The target is TolC, a type I secretion protein from Pseudomonadota, of a family that forms export channels through the outer membrane.

Target sequence: MQGAFNHNVSAAAQSADGSQRFSGAIDGTSLALSINIPLYSGGAVQARRRAAEYDVVAQQEALNLTRRQTTQDVRNAFRRVNTDALVIAQRQQAITSAQSALDAIEVGYEVGTRNIVDVLQARQQLFIALRNYSDAKYNYVMDTLLLKQITGLLTPQDIIDLNQWLEEEPVTAAP

The starting design is a helical minibinder of 80 residues: SDEEDEAFLEAALELMKEVFGMSDEEAEAFKKAVEKEAKKNPGLSIMETLEKLLKKFPDFEAEPPEDPREVIEKVAAALA

Backbone model:
Amino acid sequence: MQGAFNHNVSAAAQSADGSQRFSGAIDGTSLALSINIPLYSGGAVQARRRAAEYDVVAQQEALNLTRRQTTQDVRNAFRRVNTDALVIAQRQQAITSAQSALDAIEVGYEVGTRNIVDVLQARQQLFIALRNYSDAKYNYVMDTLLLKQITGLLTPQDIIDLNQWLEEEPVTAAP
Amino acid sequence: SDEEDEAFLEAALELMKEVFGMSDEEAEAFKKAVEKEAKKNPGLSIMETLEKLLKKFPDFEAEPPEDPREVIEKVAAALA
């Protein structure tokens, strides 16, 4: 997985401009990555300024909370993509096994130890294995695209932190 | 922006070609379908559009390359 993406689209303003076709699903959303990644008088007047400053501080706190949630979503999405890749490998092995079984049954049919029903049943098992493999590929593609999209919401510092996390996270091939 | 969406679509097409083994012809047909769907439903995000159309296109990848009739014909030829 490689991502370096894009600023969002802060989203709403750019969504109005850039995502007219695609608004809504990206809310929560933007541009960057690679990870993903990006490569942003008188007393009444003073009272309004202080209210604006307080409002900015409140907005900064809300942004910080959203950023932490987004980073966790990226980490979870990355783990999911890794799991999907393992499932693809498992489904590839199932295809190999089903193909070998079909080949053996076809030989048995040629020499008269298997009937046509045995061959059709082995073909059905190969078809199921192929469908399961296609489904695994579908999940991997969609989860990878989601990861790329979410990672586009990260700041450059978030990307640095994610890269550090990736170096510390063990790749689990088994339980 | 339109540029960001186009770049994302190109990245998606490259990933699909790699993962599903799509030919360039199939990828171009899918790209045109995405563009057509985006015009019909401008309220859908690019992810929603891709998800909708990918469910349709992987059906041809999910089926075995061989017609069941071809399987039977292979078996019948082995009897001969």

The site is a helical surface where the target's nonpolar V141, M142 and L145 lie among Y138, Y140 and the polar K137 and Q149. The binder initially covers it with F8, A12, L15, V19 and F20 of helix 1, and M47, E51, L54 and K55 of helix 3. All structures here are modeled, and every effect on binding is an estimate that no experiment has tested.

The first design changes L to P at position 54 and P to I at position 64, and predicted binding is weaker. Binder L54 rests against target Y138 and M142, while P64 lies in a loop without a lasting contact. The variant cannot be placed reliably on the target, plausibly because proline disrupts helix 3, though the changes are not separated.

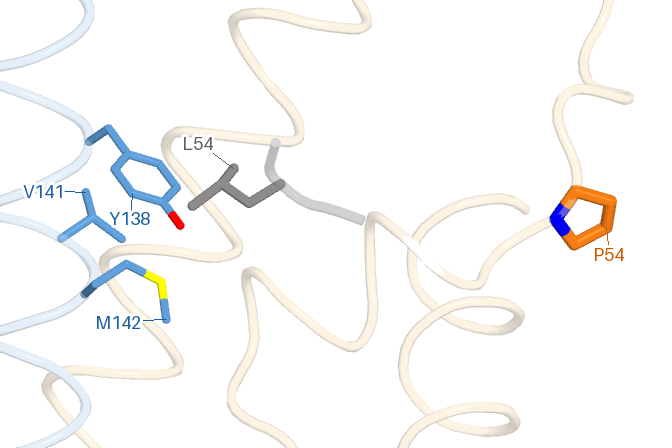
L to P at position 54, overlaid on the earlier pose near target Y138, V141 and M142, with the old side chain gray, the new orange and the target residues blue. Throughout, dashed lines are the polar contacts of just the one model drawn; only those that persist from model to model count as bonds in the text.

Changing P to F at position 42 is predicted to be harmful. This loop proline has no regular target partner, so contacts do not explain why the binding mode becomes uncertain. Its rigidity may help shape the loop.

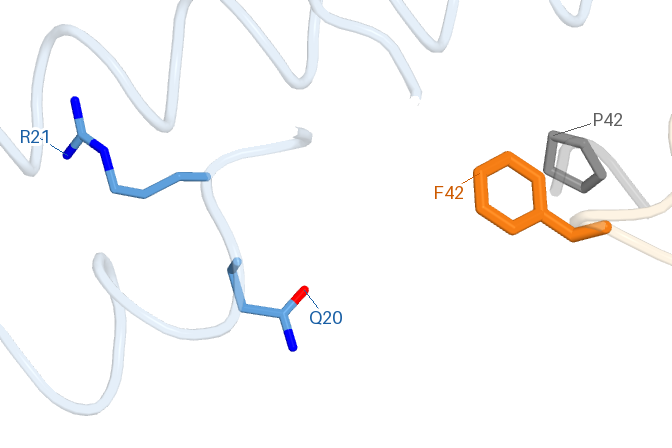
P to F at position 42, with target Q20 and R21.

With E to I at position 51, A to L at position 62 and L to V at position 79, predicted binding weakens. In the parent sequence, E51 meets target M142, L79 meets target Y109, and A62 has no consistent contact. No dependable complex emerges, and any of the three could be responsible.

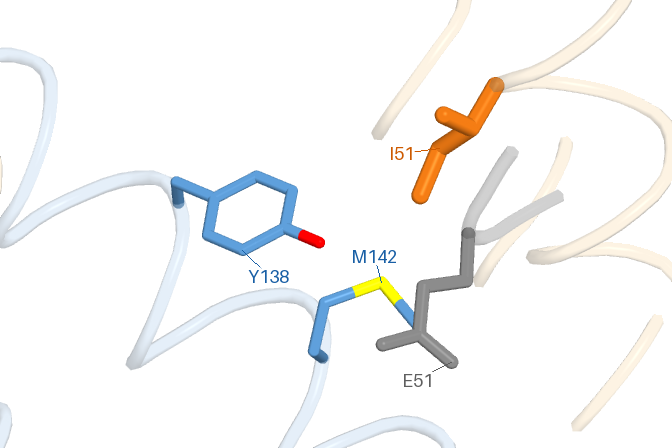
E to I at position 51, overlaid on the earlier pose near target Y138 and M142.

Together, F to E at position 20 and K to E at position 74 are predicted to be harmful. Binder F20 lies against target K137, Y138 and V141, whereas K74 in helix 4 does not engage the target. Burying a carboxylate in place of the ring would be costly, which may be why the placement becomes unreliable.

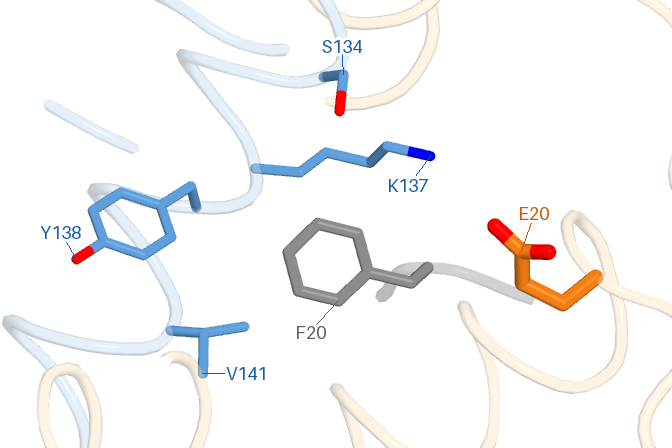
F to E at position 20, overlaid on the earlier pose near target S134, K137, Y138 and V141.

A design with D to S at position 2, E to R at position 4 and L to M at position 15 has weaker predicted binding. Of these helix 1 residues, only L15 holds onto the target, at V141, T144 and L145. With no clear pose for the variant, altered packing cannot be distinguished from the loss of acidic residues, which often stabilize the start of a helix.

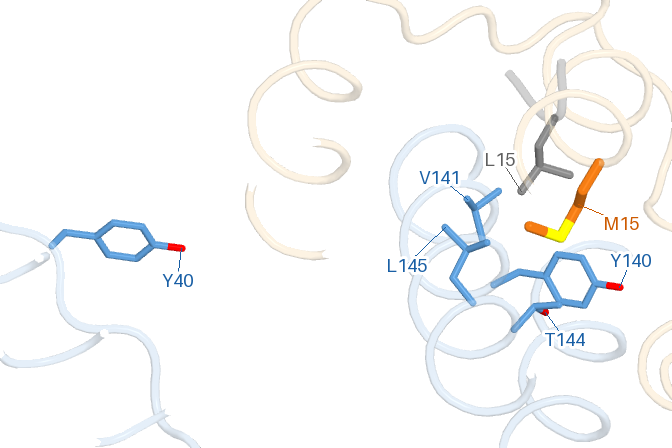
L to M at position 15, with target Y140, V141, T144 and L145.

Pairing E to S at position 4 with I to N at position 46 is predicted to be harmful. Binder E4 has no stable contact and I46 only grazes target Q149, yet the pose becomes doubtful. A polar asparagine in helix 3 may disturb the binder's own packing.

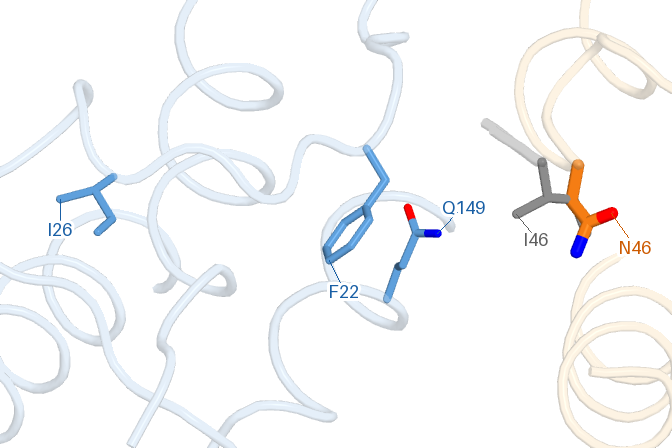
I to N at position 46, with target F22, I26 and Q149.

The changes L to S at position 44 and A to G at position 78 are predicted to be harmless, but bring no gain. Neither position, in a loop and helix 4 respectively, engages the target before or after, although the binder shifts. The starting design remains the parent sequence.

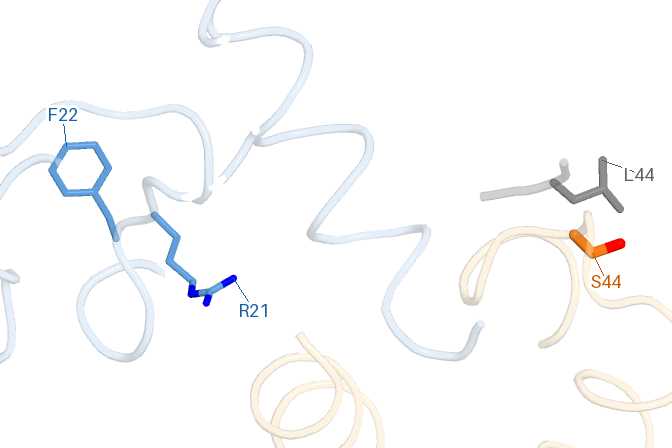
L to S at position 44, with target R21 and F22.

Changing E to D at position 51 is predicted to be helpful. The aspartate keeps the contact with target M142 and adds a hydrogen bond to target Y138, as the binder adopts a different pose. Being one methylene shorter, it probably presents its carboxylate better to the tyrosine hydroxyl. This design becomes the parent sequence.

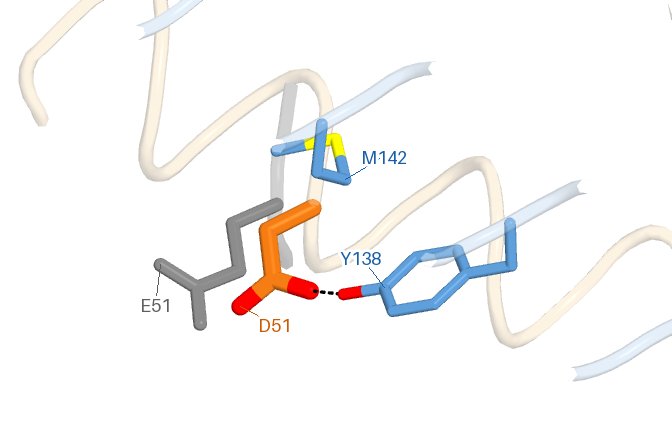
E to D at position 51, with target Y138 and M142.

With L to A at position 15, L to V at position 54 and P to A at position 58, predicted binding is much stronger. In a new pose, binder A15 keeps target V141 but gives up T144 and L145. Binder V54 reaches target Y138, V141 and M142, where the parent's leucine meets only Y138, and A58 gains a contact with target S134. Smaller side chains may let the helices settle closer, and removing proline may regularize helix 3, but no change can be credited alone. All three are carried forward.

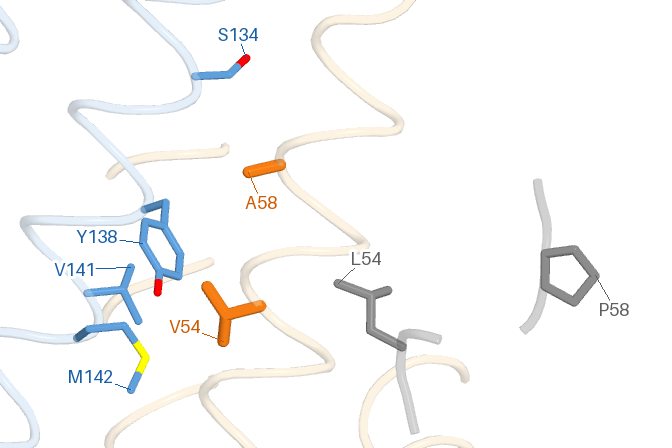
L to V at position 54 and P to A at position 58, with the old binder overlaid on the new pose near target S134, Y138, V141 and M142.

Changing V to I at position 71 makes predicted binding much weaker. This helix 4 valine only brushes target L120 and R123, whereas isoleucine lies on target T144, L147 and K148 in a different pose. Helix 1 otherwise occupies that area, so the new contacts probably reflect a poorer, competing arrangement.

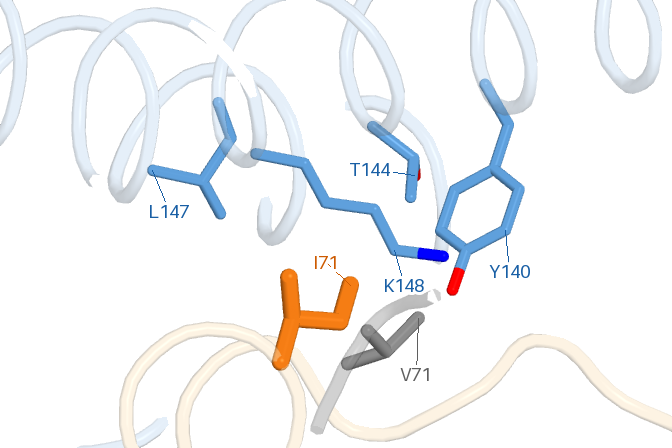
V to I at position 71, with the old binder overlaid on the new pose near target Y140, T144, L147 and K148.

Combining L to Y at position 50, D to E at position 51 and A to V at position 62 is predicted to be very harmful. In the parent sequence, L50 touches target L145, D51 hydrogen bonds to target Y138, and A62 sits against target R131. Each replacement is larger, so crowding along helix 3 may explain the lack of a credible pose.

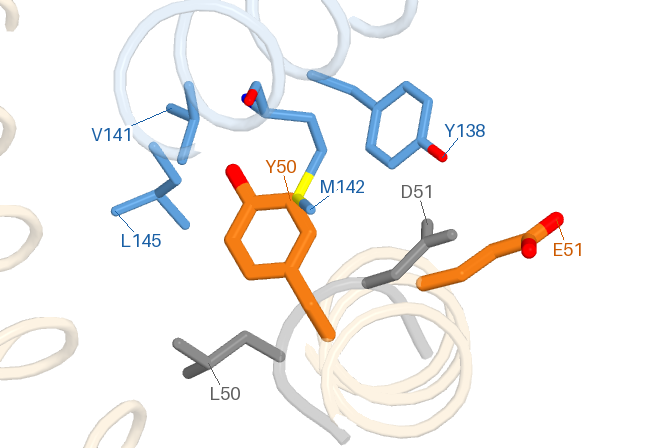
L to Y at position 50 and D to E at position 51, overlaid on the earlier pose near target Y138, V141, M142 and L145.

The pair E to D at position 26 and P to N at position 64 is predicted to be helpful. Position 26, in helix 2, stays out of the interface. Position 64 lets go of target F127, and V54 of target M142, but the backbone of binder A62 gains a hydrogen bond to target S134, and P65 settles on target L130. Replacing proline may free the loop to fit, although that change is not tested alone. Both enter the parent sequence.

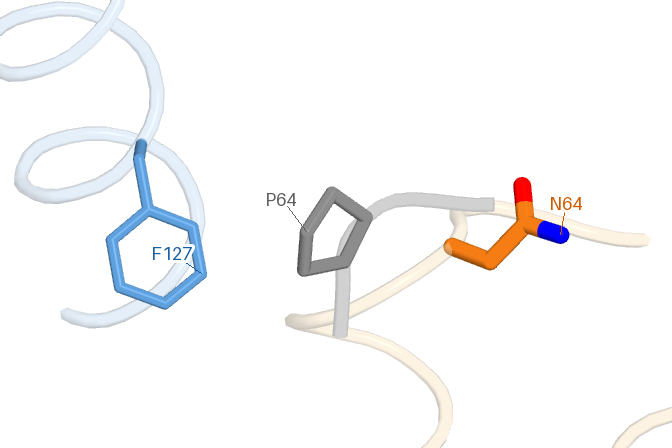
P to N at position 64, with target F127.

After L to G at position 13 and A to E at position 77, predicted binding is weaker. Neither position holds the target, so the effect appears indirect, perhaps through glycine loosening helix 1. Binder E18 loses its hydrogen bond and packing with target Y140, and V19 leaves target I88. New contacts with target Y138, V141 and M142 apparently do not compensate.

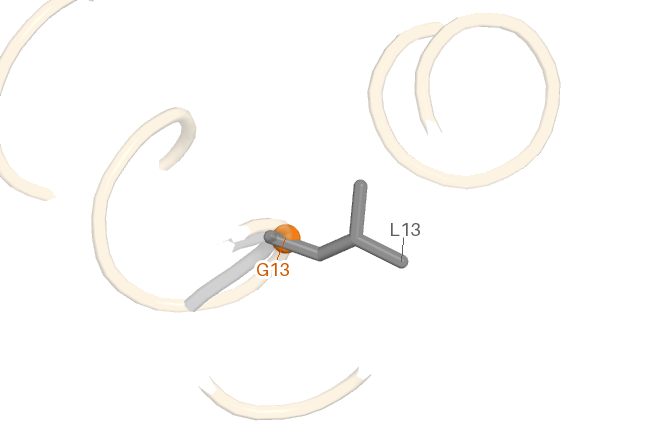
L to G at position 13, with the old binder overlaid on the new pose and no target residue near enough to draw.

A design with A to Q at position 11, K to V at position 55 and E to W at position 61 has much weaker predicted binding. Binder A11 fits against target K148, which glutamine only skims. V55 keeps target Y138 but loses the salt bridge to target D135. W61 lies on target Y133 and S134, forfeiting a hydrogen bond to S134 and a salt bridge to K137. The binder shifts, also breaking A62's backbone hydrogen bond. The lost polar pairings are a likely cause.

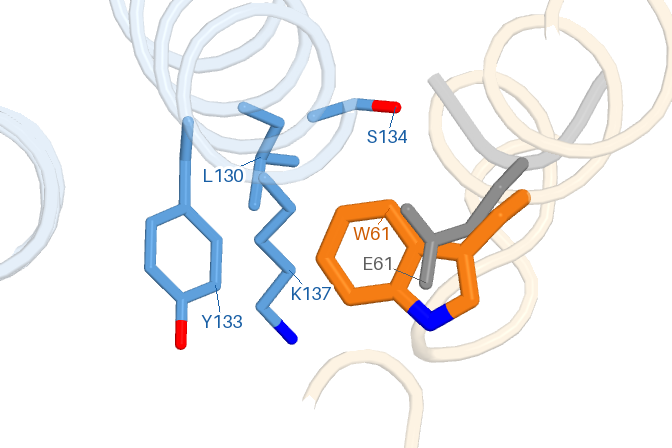
E to W at position 61, with the old binder overlaid on the new pose near target L130, Y133, S134 and K137.

Changing V to A at position 19 is predicted to be harmless. Alanine retains target K137 and Y140 but no longer reaches I88, suggesting that this contact is dispensable. The parent sequence keeps valine.

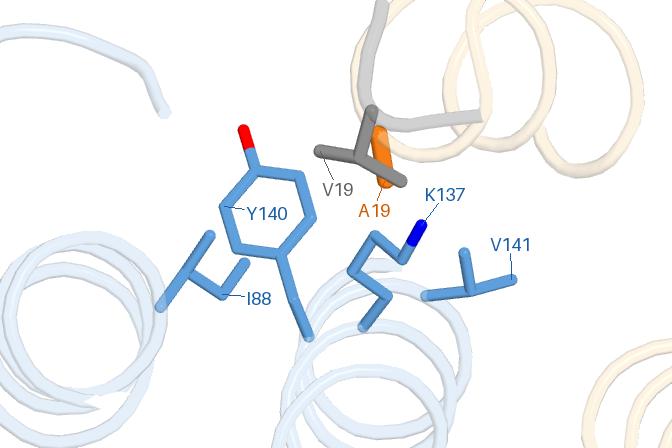
V to A at position 19, with target I88, K137, Y140 and V141.

When V to A at position 19 is joined by E to D at position 25, predicted binding is again essentially unchanged. Target I88 is lost as before, and neither acid at position 25, in helix 2, engages the target. Neither change is retained.

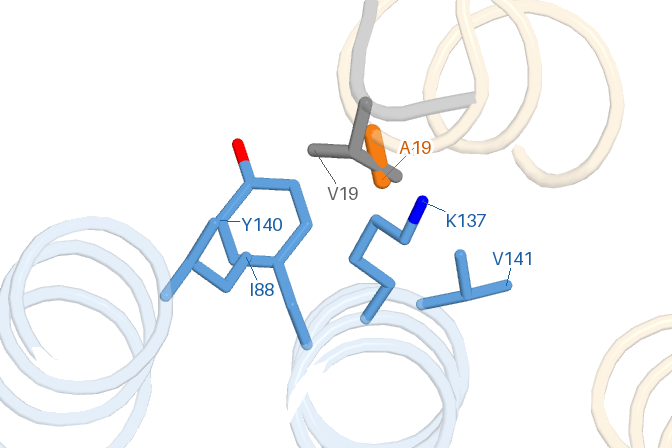
V to A at position 19 in the paired design, with target I88, K137, Y140 and V141.

Together, E to Y at position 18, F to D at position 20 and A to I at position 62 are predicted to be very harmful. In the parent sequence, E18 hydrogen bonds to target Y140, F20 leans on target K137, and A62 fits against target R131 and S134. The variant has no reliable placement. As in earlier designs, charge at position 20 and bulk at position 62 are suspects, though neither is isolated.

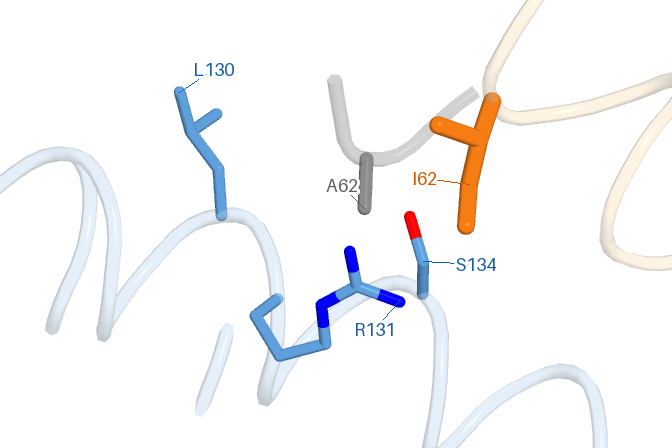
A to I at position 62, overlaid on the earlier pose near target L130, R131 and S134.

With A to S at position 58 and D to W at position 59, predicted binding is weaker. Binder A58 touches target S134, and D59 forms a salt bridge with target R131 despite lying near the like-charged D135. The pose changes and neither replacement keeps a contact, suggesting that the small nonpolar residue and the acid suit this patch better.

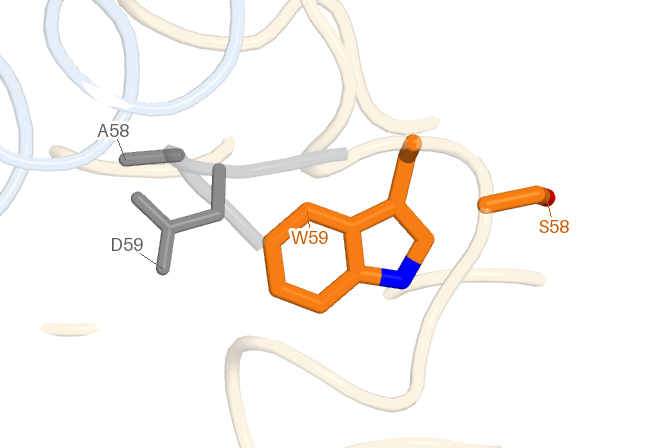
A to S at position 58 and D to W at position 59, with the old binder overlaid on the new pose and no target residue near enough to draw.

The best design overall carries A15, D26, D51, V54, A58 and N64. Its interface is modeled with confidence, and its predicted binding is much stronger than that of the starting design.

Final sequence: SDEEDEAFLEAALEAMKEVFGMSDEDAEAFKKAVEKEAKKNPGLSIMETLDKLVKKFADFEAENPEDPREVIEKVAAALA

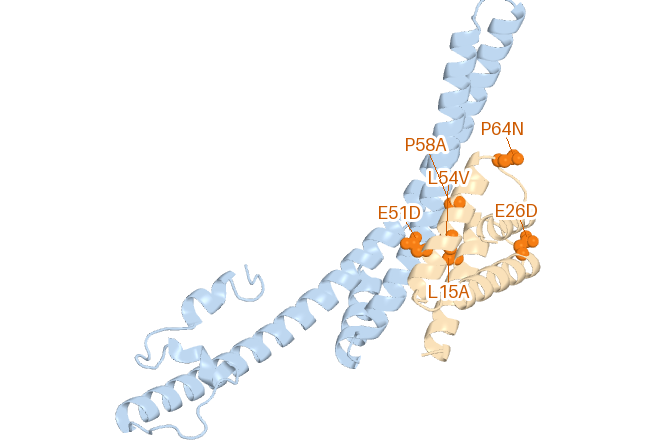
The final complex, with the target pale blue, the binder pale orange and side chains that differ from the start as orange spheres.

The predictions favor a binder that covers target V141 and L145 with nonpolar side chains, here A12, A15, M16, M47, L50 and V54, flanked by F8 on target K148 and Q149 and F20 on target K137. Compact residues at positions 15, 54 and 58 are favored as a group, and position 19 accepts valine or alanine. Among the polar contacts, the clearest preference is for aspartate at position 51, bonding to target Y138. The models also pair binder E18 with target Y140, K55 with D135, D59 with R131, E61 with K137, and the backbone of A62 with S134.

The predictions disfavor isoleucine at position 71 and phenylalanine at position 42, although the original residues make little or no contact. Less certainly, since the changes come in combinations, they argue against acids at position 20, larger side chains at position 62, proline or glycine within the contacting helices, and trading salt bridges for hydrophobic residues.